# Substitutions in an antibody Fv against a plant CIAO1 homolog

The antibody covers a turn between two strands of the cytosolic iron-sulfur protein assembly protein CIAO1 homolog from Pentapetalae, along with parts of those strands and a neighboring proline-rich loop. All structures and binding effects described here are predictions, not experimental observations.

Target sequence: MENSDCEAQFAEGNIELKELQTLEGHTDRVWSVAWKPGSAAAPPTLSSCSGDKTIRIWQMNPSTGLFHCKEVLDETHTRTVRSCAWSPNGEFLATASFDATTAIWKQVGDEYEVVTTLEVLCY

Starting Fv: VH: EVQLVQSGAEVKKPGSSVKVSCKASGGTFSISSFSWVRQAPGQGLEWMGVINLLYGVTNYAQKFQGRVTITADESTSTAYMELSSLRSEDTAVYYCARYNIPISEKRAVYWGQGTLVTVSS VL: NFMLTQPHSVSESPGKTVTISCTRSSGSSEEPDVQWYQQRPGSAPTTVIYENSKRPSGVPDRFSGSIDSSSNSASLTISGLKTEDEADYYCQSDDNDTYTEVFGGGTKLTVL

Backbone model:
């Protein structure tokens, strides 16, 4: 299974894109990716969301420069996760799904927990 | 072709510092990671730390935290490791090791020839 | 937070096959890749296996690597042993909790 998330590398003068890594794990189409805002001292962190109903959190290992799957956010959405976005300080992650909900996740230690779910209300 | 050439052997007194250089050729220097690994006589390999040049991040083994500094100079394609407050047990061969990150390059680790540092009174 | 355990030594005759194990003291099925390094006496290490089973250019195909997730182990297999294969062999992986590089203690291969 392959989910492509090409991290562009910048060359001086002329821009040349080189593939650093393919992040594998999702079992259906990846609809959105988002960089976690954070300090330069923290390892770079990326979220991805997919038709497999999950979000994956990827973090860079400074020794290799390669991302690994830190967390799989599952068992929350019952349909495709269409979009993910981080709060400006990186403390929260919002995930929107075709199940008509948006989940708000908070990082607690090394894990993510749903702190609220926003639903579409019918009359 | 990736090559790593290290500076020559050094003899140091306890309490001093040493700075070993590792000049790289081949590949793309600015997006590589450079690790430093040492080997005491008759012993195995011991990881000291790494610099990731793409993100400008360093990470050190806890044993060397506060004594080791790993840096790089892009203009000369050279990585450095400085170990301070030297003791006799720091006598070892110091290796730099390079991890090539772009997928178009083989991602095997490439090793320098080693630099013997002898700490004696 | 984990250790890689290798046998201290192994020996085998020329032409035969040897397998060197590398066992992770703790871990999960999503473990980082394993590298294998060869170090001949008086020389720097060289990579013989990277990414669990891949060989760099110039490494003969008689060197092979594998992993076994059920036992948290990796193996380096050298077939058709030659006297020049006599060396120390180290496995290495990463700790994705502390982002440190972890080396096994090394295995001395003697070719009798």
């Amino acid at each position: 299974m392959e989910n492509s998330d090409c991290e562009a590398q910048f060359a001086e003068g002329n821009i040349e894109l080189k593939e650093l890594q393919t992040l594998e794990g999702h079992t259906d189409r990846v609809w959105s990716v988002a960089w976690k805002p954070g300090s330069a001292a923290a390892p770079p962190t990326l979220s991805s969301c997919s038709g497999d109903k999950t979000i994956r959190i990827w973090q860079m290992n400074p020794s290799t420069g390669l991302f690994h799957c830190k967390e799989v956010l599952d068992e929350t959405h019952t349909r495709t996760v269409r979009s993910c976005a981080w709060s400006p300080n990186g403390e929260f992650l919002a995930t929107a799904s075709f199940d008509a909900t948006t989940a708000i996740w908070k990082q607690v230690g090394d894990e993510y927990e749903v702190v609220t779910t926003l639903e579409v209300l019918c009359y | 072709e990736v090559q790593l050439v290290q500076s020559g052997a050094e003899v140091k007194k306890p309490g001093s510092s040493v700075k070993v250089s590792c000049k790289a050729s081949g590949g793309t220097f600015s997006i590589s990671s450079f690790s430093w690994v040492r080997q005491a006589p008759g012993q195995g390999l011991e990881w000291m730390g790494v610099i990731n040049l793409l993100y400008g991040v360093t990470n050190y083994a806890q044993k060397f935290q506060g004594r080791v500094t790993i840096t790089a100079d892009e203009s000369t394609s050279t990585a450095y490791m400085e170990l301070s407050s030297l003791r006799s047990e720091d006598t070892a061969v110091y290796y730099c090791a390079r991890y090539n990150i772009p997928i178009s390059e083989k991602r095997a680790v490439y090793w320098g020839q080693g630099t013997l540092v002898t700490v004696s009174s | 937070n984990f250790m890689l355990t290798q046998p201290h030594s192994v020996s085998e005759s020329p032409g035969k096959t040897v397998t060197i194990s590398c066992t992770r003291s703790s871990g999960s099925s999503e473990e980082p890749d394993v590298q294998w390094y060869q170090q001949r006496p008086g020389s720097a290490p060289t990579t013989v296996i990277y990414e669990n089973s891949k060989r760099p250019s110039g490494v003969p195909d008689r060197f092979s690597g594998s992993i076994d997730s059920s036992s948290n182990s990796a193996s380096l297999t050298i077939s058709g042993l030659k006297t020049e294969d006599e060396a120390d062999y180290y496995c290495q992986s990463d700790d994705n909790d502390t982002y440190t590089e972890v080396f096994g203690g090394g295995t001395k291969l003697t070719v009798l």

Numbering runs sequentially along each chain. The turn comprises target Pro62, Ser63 and Thr64. All three heavy-chain CDR loops meet it, while light-chain CDR-L3 also reaches target Gln59, Asn61, His68 and Lys70. The starting design is the first lead.

## Variant 1

Heavy-chain p.Ile103Phe enlarges a CDR-H3 residue that rests against target Glu19. Predicted binding is essentially unchanged, so the starting design stays. The phenylalanine only grazes target Lys18, suggesting that the ring finds little surface to bury.

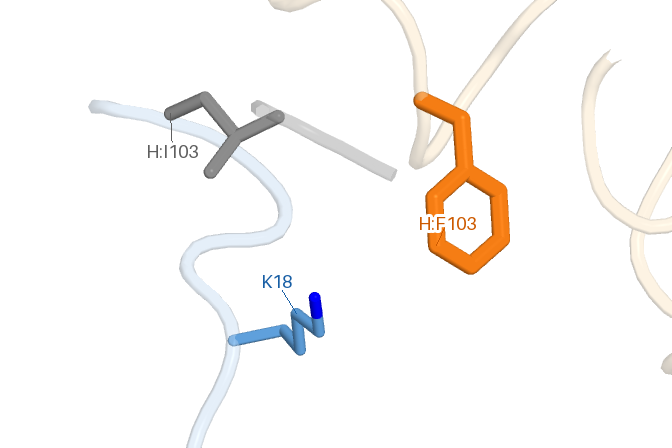
Heavy-chain p.Ile103Phe is overlaid near target Lys18, with the old side chain gray, the new one orange and the target blue. Here and below, any dashes link polar atoms that lie close in one sampled model; the discussion ignores those that don't recur across predictions.

## Variant 2

Heavy-chain p.Thr28Val and p.Val50Asn come together. The threonine has no stable target contact, whereas the valine lies against target Ser63. The pair is expected to hurt and is dropped. No reliable pose emerges. A polar amide may suit the valine's packing site poorly, but neither substitution is tested alone.

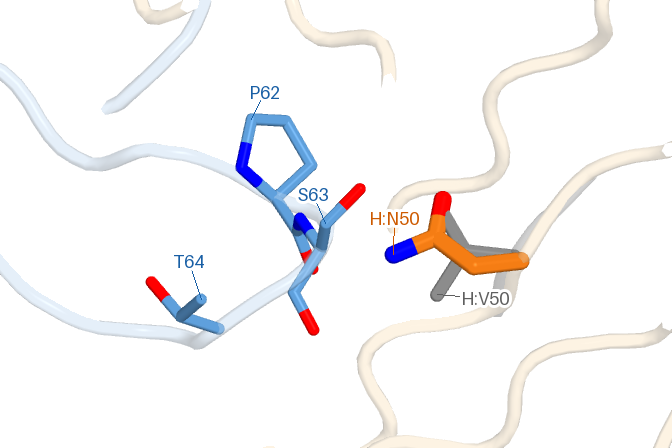
Heavy-chain p.Val50Asn is superposed on the earlier pose beside target Pro62, Ser63 and Thr64.

## Variant 3

Heavy-chain p.Asn52Ser shortens a CDR-H2 residue that packs against target Pro62 and hydrogen-bonds to its backbone. This is predicted to diminish binding, and asparagine stays. The complex cannot be modelled with confidence; serine is plausibly too short to preserve the bond.

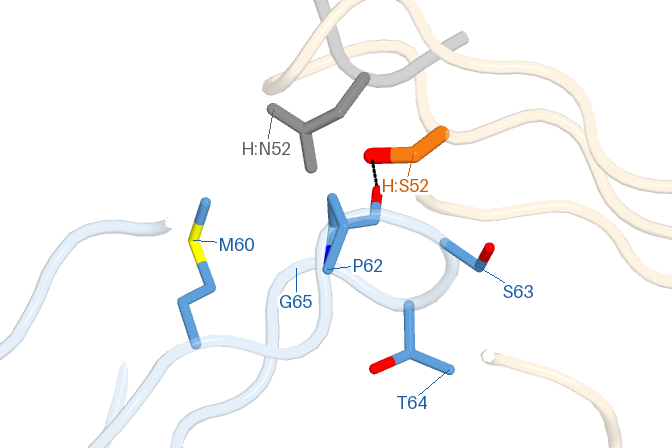
Heavy-chain p.Asn52Ser appears with target Met60, Pro62 and Ser63.

## Variant 4

In CDR-H3, heavy-chain p.Ile101Phe replaces a side chain that brushes target Leu20, Thr64 and Gly65. The computed effect is neutral, leaving the current lead in place. The ring packs against target Thr64 and Gly65, but heavy-chain Ser33 loses its hydrogen bond to the target Pro62 backbone, perhaps cancelling the gain.

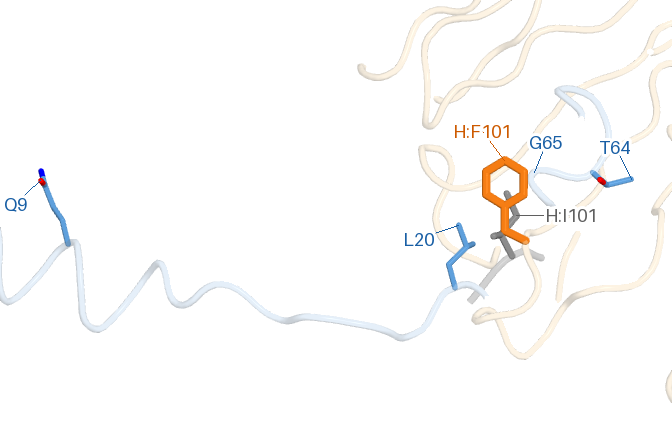
Heavy-chain p.Ile101Phe is shown with target Gln9, Leu20, Thr64 and Gly65.

## Variant 5

Light-chain p.Ser29Ile alters a CDR-L1 position with no persistent target contact. The variant is expected to be a stronger binder and becomes the current lead.

Isoleucine makes no steady contact either, so the effect is probably indirect. Light-chain Asp94 takes over from light-chain Asn96 in hydrogen-bonding to target Asn61, light-chain Asp97 forms a salt bridge with target Lys70, and heavy-chain Ile101 settles against target Thr64.

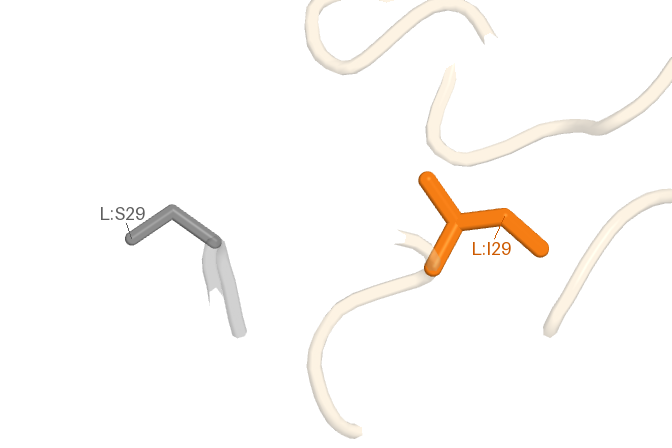
Light-chain p.Ser29Ile is overlaid in the new pose, with no target residue close enough to draw.

## Variant 6

Heavy-chain p.Asn52Tyr replaces the asparagine that now touches target Met60 and Pro62 and still bonds to the proline's backbone. The result is expected to be a much weaker binder and is set aside. There is no dependable pose to inspect. Since serine also fares poorly, the site probably needs asparagine's particular size and hydrogen-bonding geometry.

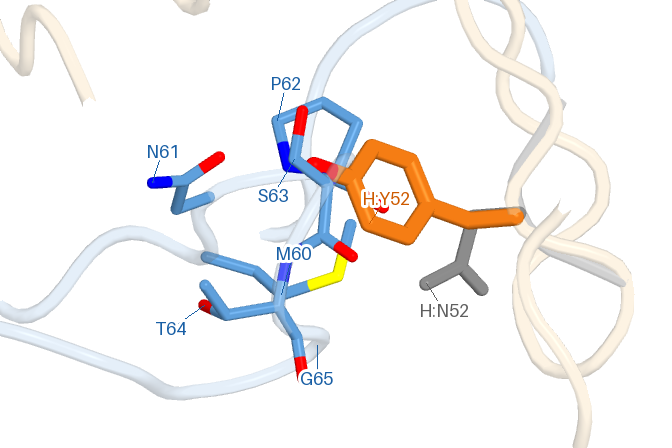
Heavy-chain p.Asn52Tyr is superposed on the earlier pose beside target Met60 through Gly65.

## Variant 7

Light-chain p.Pro32His changes a residue without a steady target partner, and light-chain p.Asp94Thr changes one that hydrogen-bonds to target Asn61. Together they are computed to be unfavorable, and neither is kept. Histidine finds no partner, and threonine only skims target Asn61. The lost bond may matter, as may the loss of proline's constraint on CDR-L1.

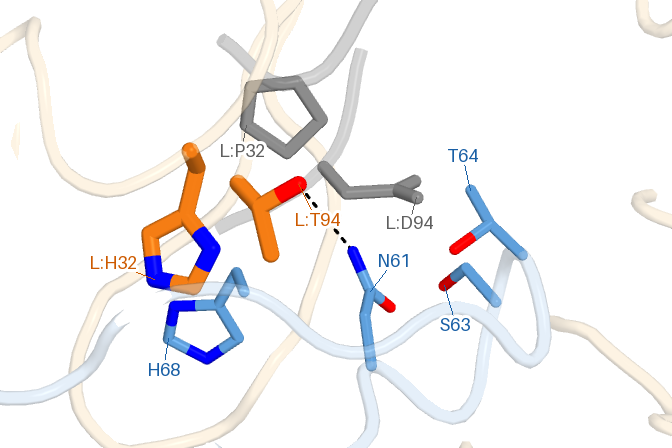
Light-chain p.Asp94Thr and p.Pro32His appear with target Asn61, Ser63, Thr64 and His68.

## Variant 8

Heavy-chain p.Phe34Ile accompanies light-chain p.Asn96Thr. The phenylalanine has no lasting target contact, while the asparagine rests on target His68 and bonds through its backbone to target Lys70. The combination is predicted to boost binding, and both enter the current lead.

Threonine keeps both contacts, isoleucine gains none, and the salt bridge from light-chain Asp97 to target Lys70 disappears. These contacts do not explain the gain, and neither substitution can take sole credit.

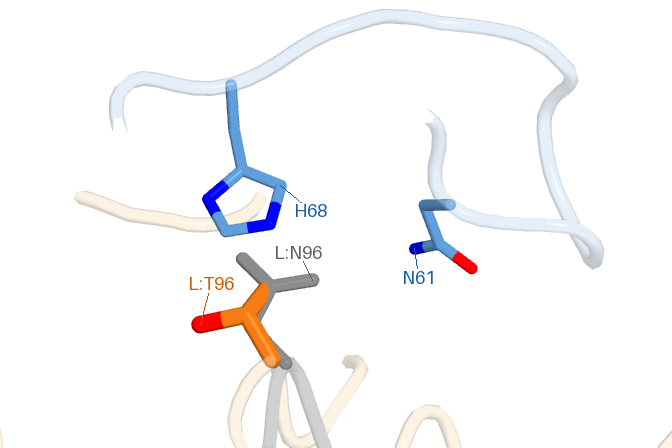
Light-chain p.Asn96Thr is drawn beside target Asn61 and His68.

## Variant 9

Heavy-chain p.Tyr99Arg and p.Ile101Leu replace CDR-H3 residues lying against target Thr64 and Gly65, respectively. Binding is predicted to stay about level, so the current lead stands. Arginine meets target Ser63, leucine makes only glancing contact, and heavy-chain Pro102 reaches target Gly65. Target Pro62 loses contacts with heavy-chain Ser33 and Val50, possibly offsetting the additions.

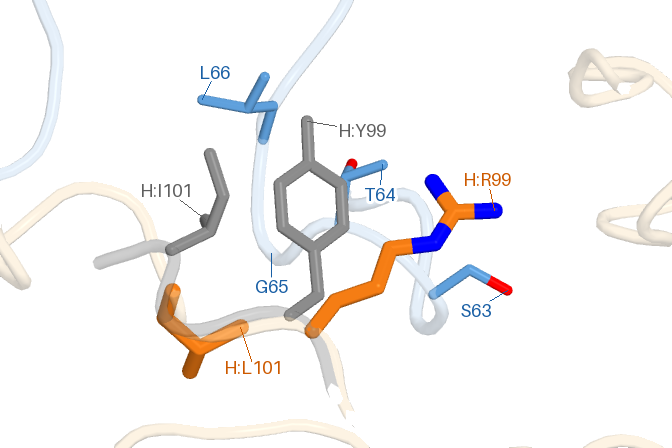
Heavy-chain p.Tyr99Arg and p.Ile101Leu are shown with target Ser63 through Leu66.

## Variant 10

Here heavy-chain p.Tyr99Arg alone replaces the tyrosine against target Thr64. It is expected neither to help nor to hurt and is not retained. Arginine spans target Ser63 and Thr64, while heavy-chain Ser33 again loses its bond to target Pro62, in what looks like an even trade.

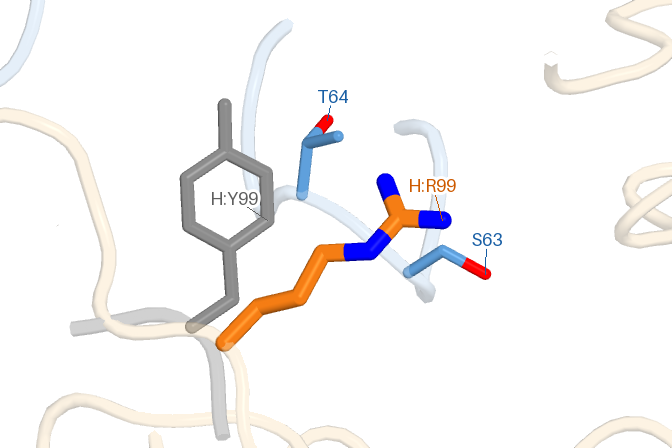
Heavy-chain p.Tyr99Arg appears beside target Ser63 and Thr64.

## Variant 11

Heavy-chain p.Val57Tyr and p.Ile101Leu join light-chain p.Asp94Thr. The valine touches target Met60 and Pro62, the isoleucine touches target Gly65, and the aspartate bonds to target Asn61. The set is computed to be strongly unfavorable and is discarded.

Tyrosine reaches target Ala41 through Pro43, leucine contacts target Leu20, Gly65 and Leu66, and threonine retains the hydrogen bond. Heavy-chain Ser33 loses its bond to target Pro62, but that also happens in neutral variants. The contacts leave so large a decline unexplained, though accommodating the bulky tyrosine may carry a cost.

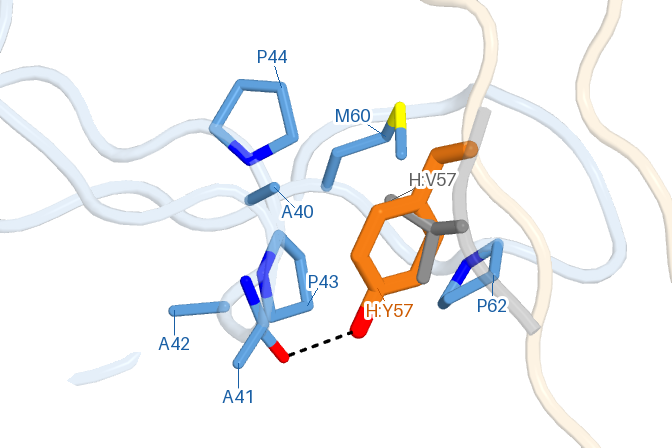
Heavy-chain p.Val57Tyr is shown with target Ala40 through Pro44, Met60 and Pro62.

## Variant 12

Light-chain p.Thr96Ser removes a methyl group from the residue that leans on target His68 and bonds through its backbone to target Lys70. It is expected to hurt, so threonine remains. Serine preserves the backbone bond but loses the histidine contact, which suggests that this packing contributes.

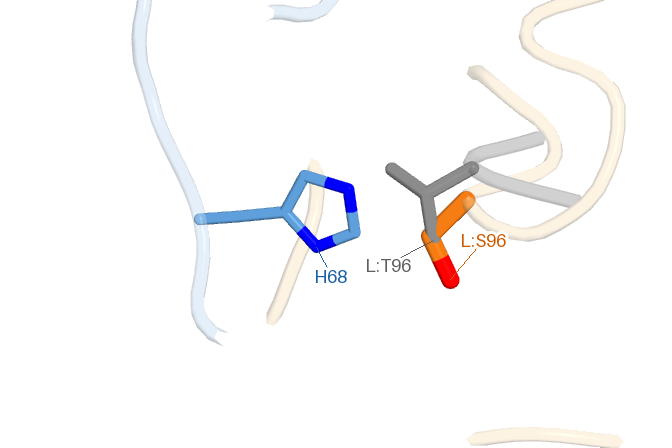
Light-chain p.Thr96Ser is drawn next to target His68.

## Variant 13

Heavy-chain p.Tyr99Arg and p.Ile101Leu are combined with light-chain p.Thr96Asn. The outgoing residues touch target Thr64, Gly65 and His68, respectively, and the threonine backbone bonds to target Lys70. This variant is expected to be a stronger binder, and all three substitutions pass into the current lead.

Arginine covers target Ser63 and Thr64, while leucine sits loosely nearby. Asparagine packs against target His68, makes a backbone hydrogen bond with it, and replaces light-chain Asp94 in bonding to target Asn61. Only this asparagine separates the variant from the neutral variant 9, so it appears to help alongside these CDR-H3 residues. Given variant 8, it need not beat threonine in every background.

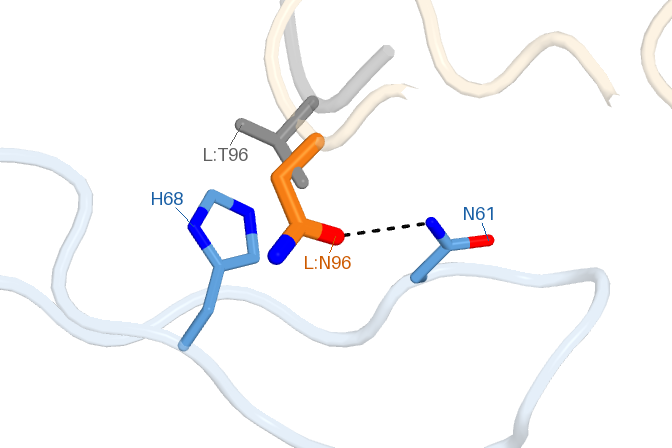
Light-chain p.Thr96Asn appears with target Asn61 and His68.

## Variant 14

Light-chain p.Tyr99Ile and p.Glu101Ser both alter CDR-L3. The tyrosine contacts target Pro43, Asn61 and Pro62 and hydrogen-bonds to target Gln59 and His68; the glutamate bonds to target Ser63. The pair is predicted to diminish binding and is dropped. Isoleucine retains only the proline contacts, and serine scarcely reaches target Ser63. Lost hydrogen bonds are a likely cause, although the two effects cannot be separated.

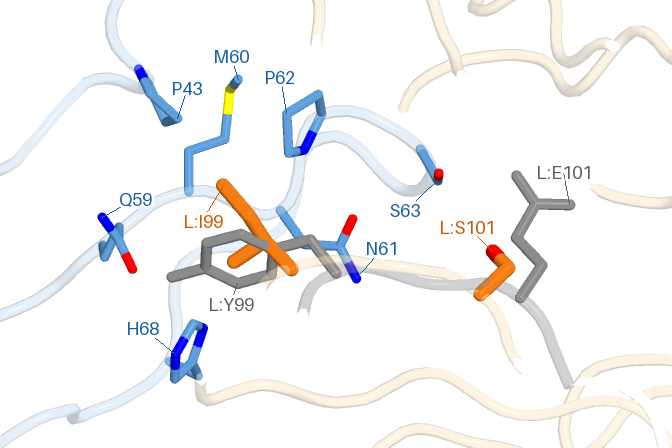
Light-chain p.Tyr99Ile and p.Glu101Ser are shown with target Pro43, Gln59 through Ser63, and His68.

## Variant 15

Heavy-chain p.Ser104Asp puts a negative charge where serine lightly touches target Lys18. No appreciable change in binding is predicted, and the current lead holds. Heavy-chain Ile103 gains packing against that lysine, but the aspartate forms no salt bridge or other steady contact and may simply face solvent.

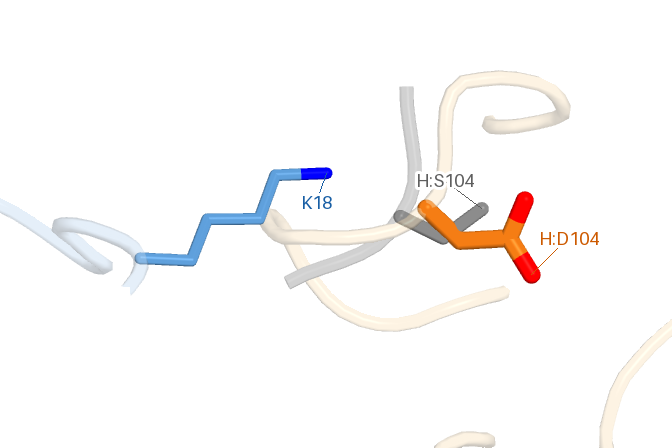
Heavy-chain p.Ser104Asp is drawn with target Lys18.

## Variant 16

Heavy-chain p.Arg99Lys is paired with heavy-chain p.Ile103Asp. The arginine lies across target Ser63 and Thr64, while the isoleucine touches target Leu20 and bonds through its backbone to target Lys18. The combination is computed to be unfavorable and is not adopted. Lysine hardly reaches the turn, and aspartate has no stable contact. Either loss could contribute, and a carboxylate is a poor partner for leucine.

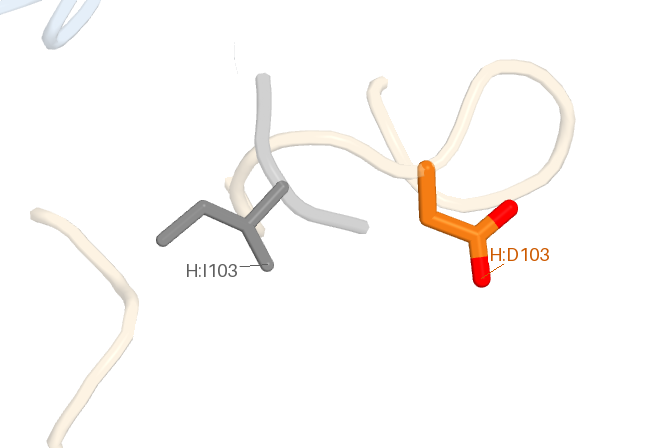
Heavy-chain p.Ile103Asp is overlaid in the new pose, with no target residue near enough to show.

## The final design and what the target wants

Variant 13 is the best overall and is expected to be a much stronger binder than the start, although its modelled interface is only moderately confident. It carries heavy-chain p.Phe34Ile, p.Tyr99Arg and p.Ile101Leu, plus light-chain p.Ser29Ile.

Final Fv: VH: EVQLVQSGAEVKKPGSSVKVSCKASGGTFSISSISWVRQAPGQGLEWMGVINLLYGVTNYAQKFQGRVTITADESTSTAYMELSSLRSEDTAVYYCARRNLPISEKRAVYWGQGTLVTVSS VL: NFMLTQPHSVSESPGKTVTISCTRSSGSIEEPDVQWYQQRPGSAPTTVIYENSKRPSGVPDRFSGSIDSSSNSASLTISGLKTEDEADYYCQSDDNDTYTEVFGGGTKLTVL

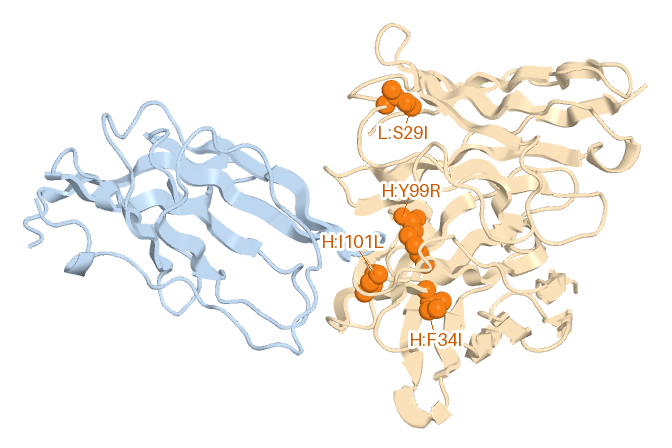
The final complex shows the target in pale blue and the binder in pale orange, with side chains that differ from the start as orange spheres.

The predictions favor a close, hydrogen-bonded fit around the target's turn. On the heavy-chain side, this means asparagine at position 52 against target Pro62, with Ser33 bonding to the turn and Tyr55 and Val57 covering the adjacent nonpolar surface. On the light-chain side, they favor keeping Tyr99 and Glu101, whose polar tips reach target Gln59, His68 and Ser63. Light-chain position 96 does best with enough side chain to meet target His68, either asparagine or threonine depending on context. Isoleucine at light-chain position 29 is favored even without a steady target contact.

Heavy-chain CDR-H3 is more permissive, accepting tyrosine or arginine at 99 and different hydrophobic residues at 101 and 103. The predictions argue against shrinking or enlarging heavy-chain Asn52 and against serine at light-chain position 96. With less certainty, because they occur only in combinations, they also disfavor heavy-chain Asn50, Tyr57 and Asp103, and light-chain Thr94.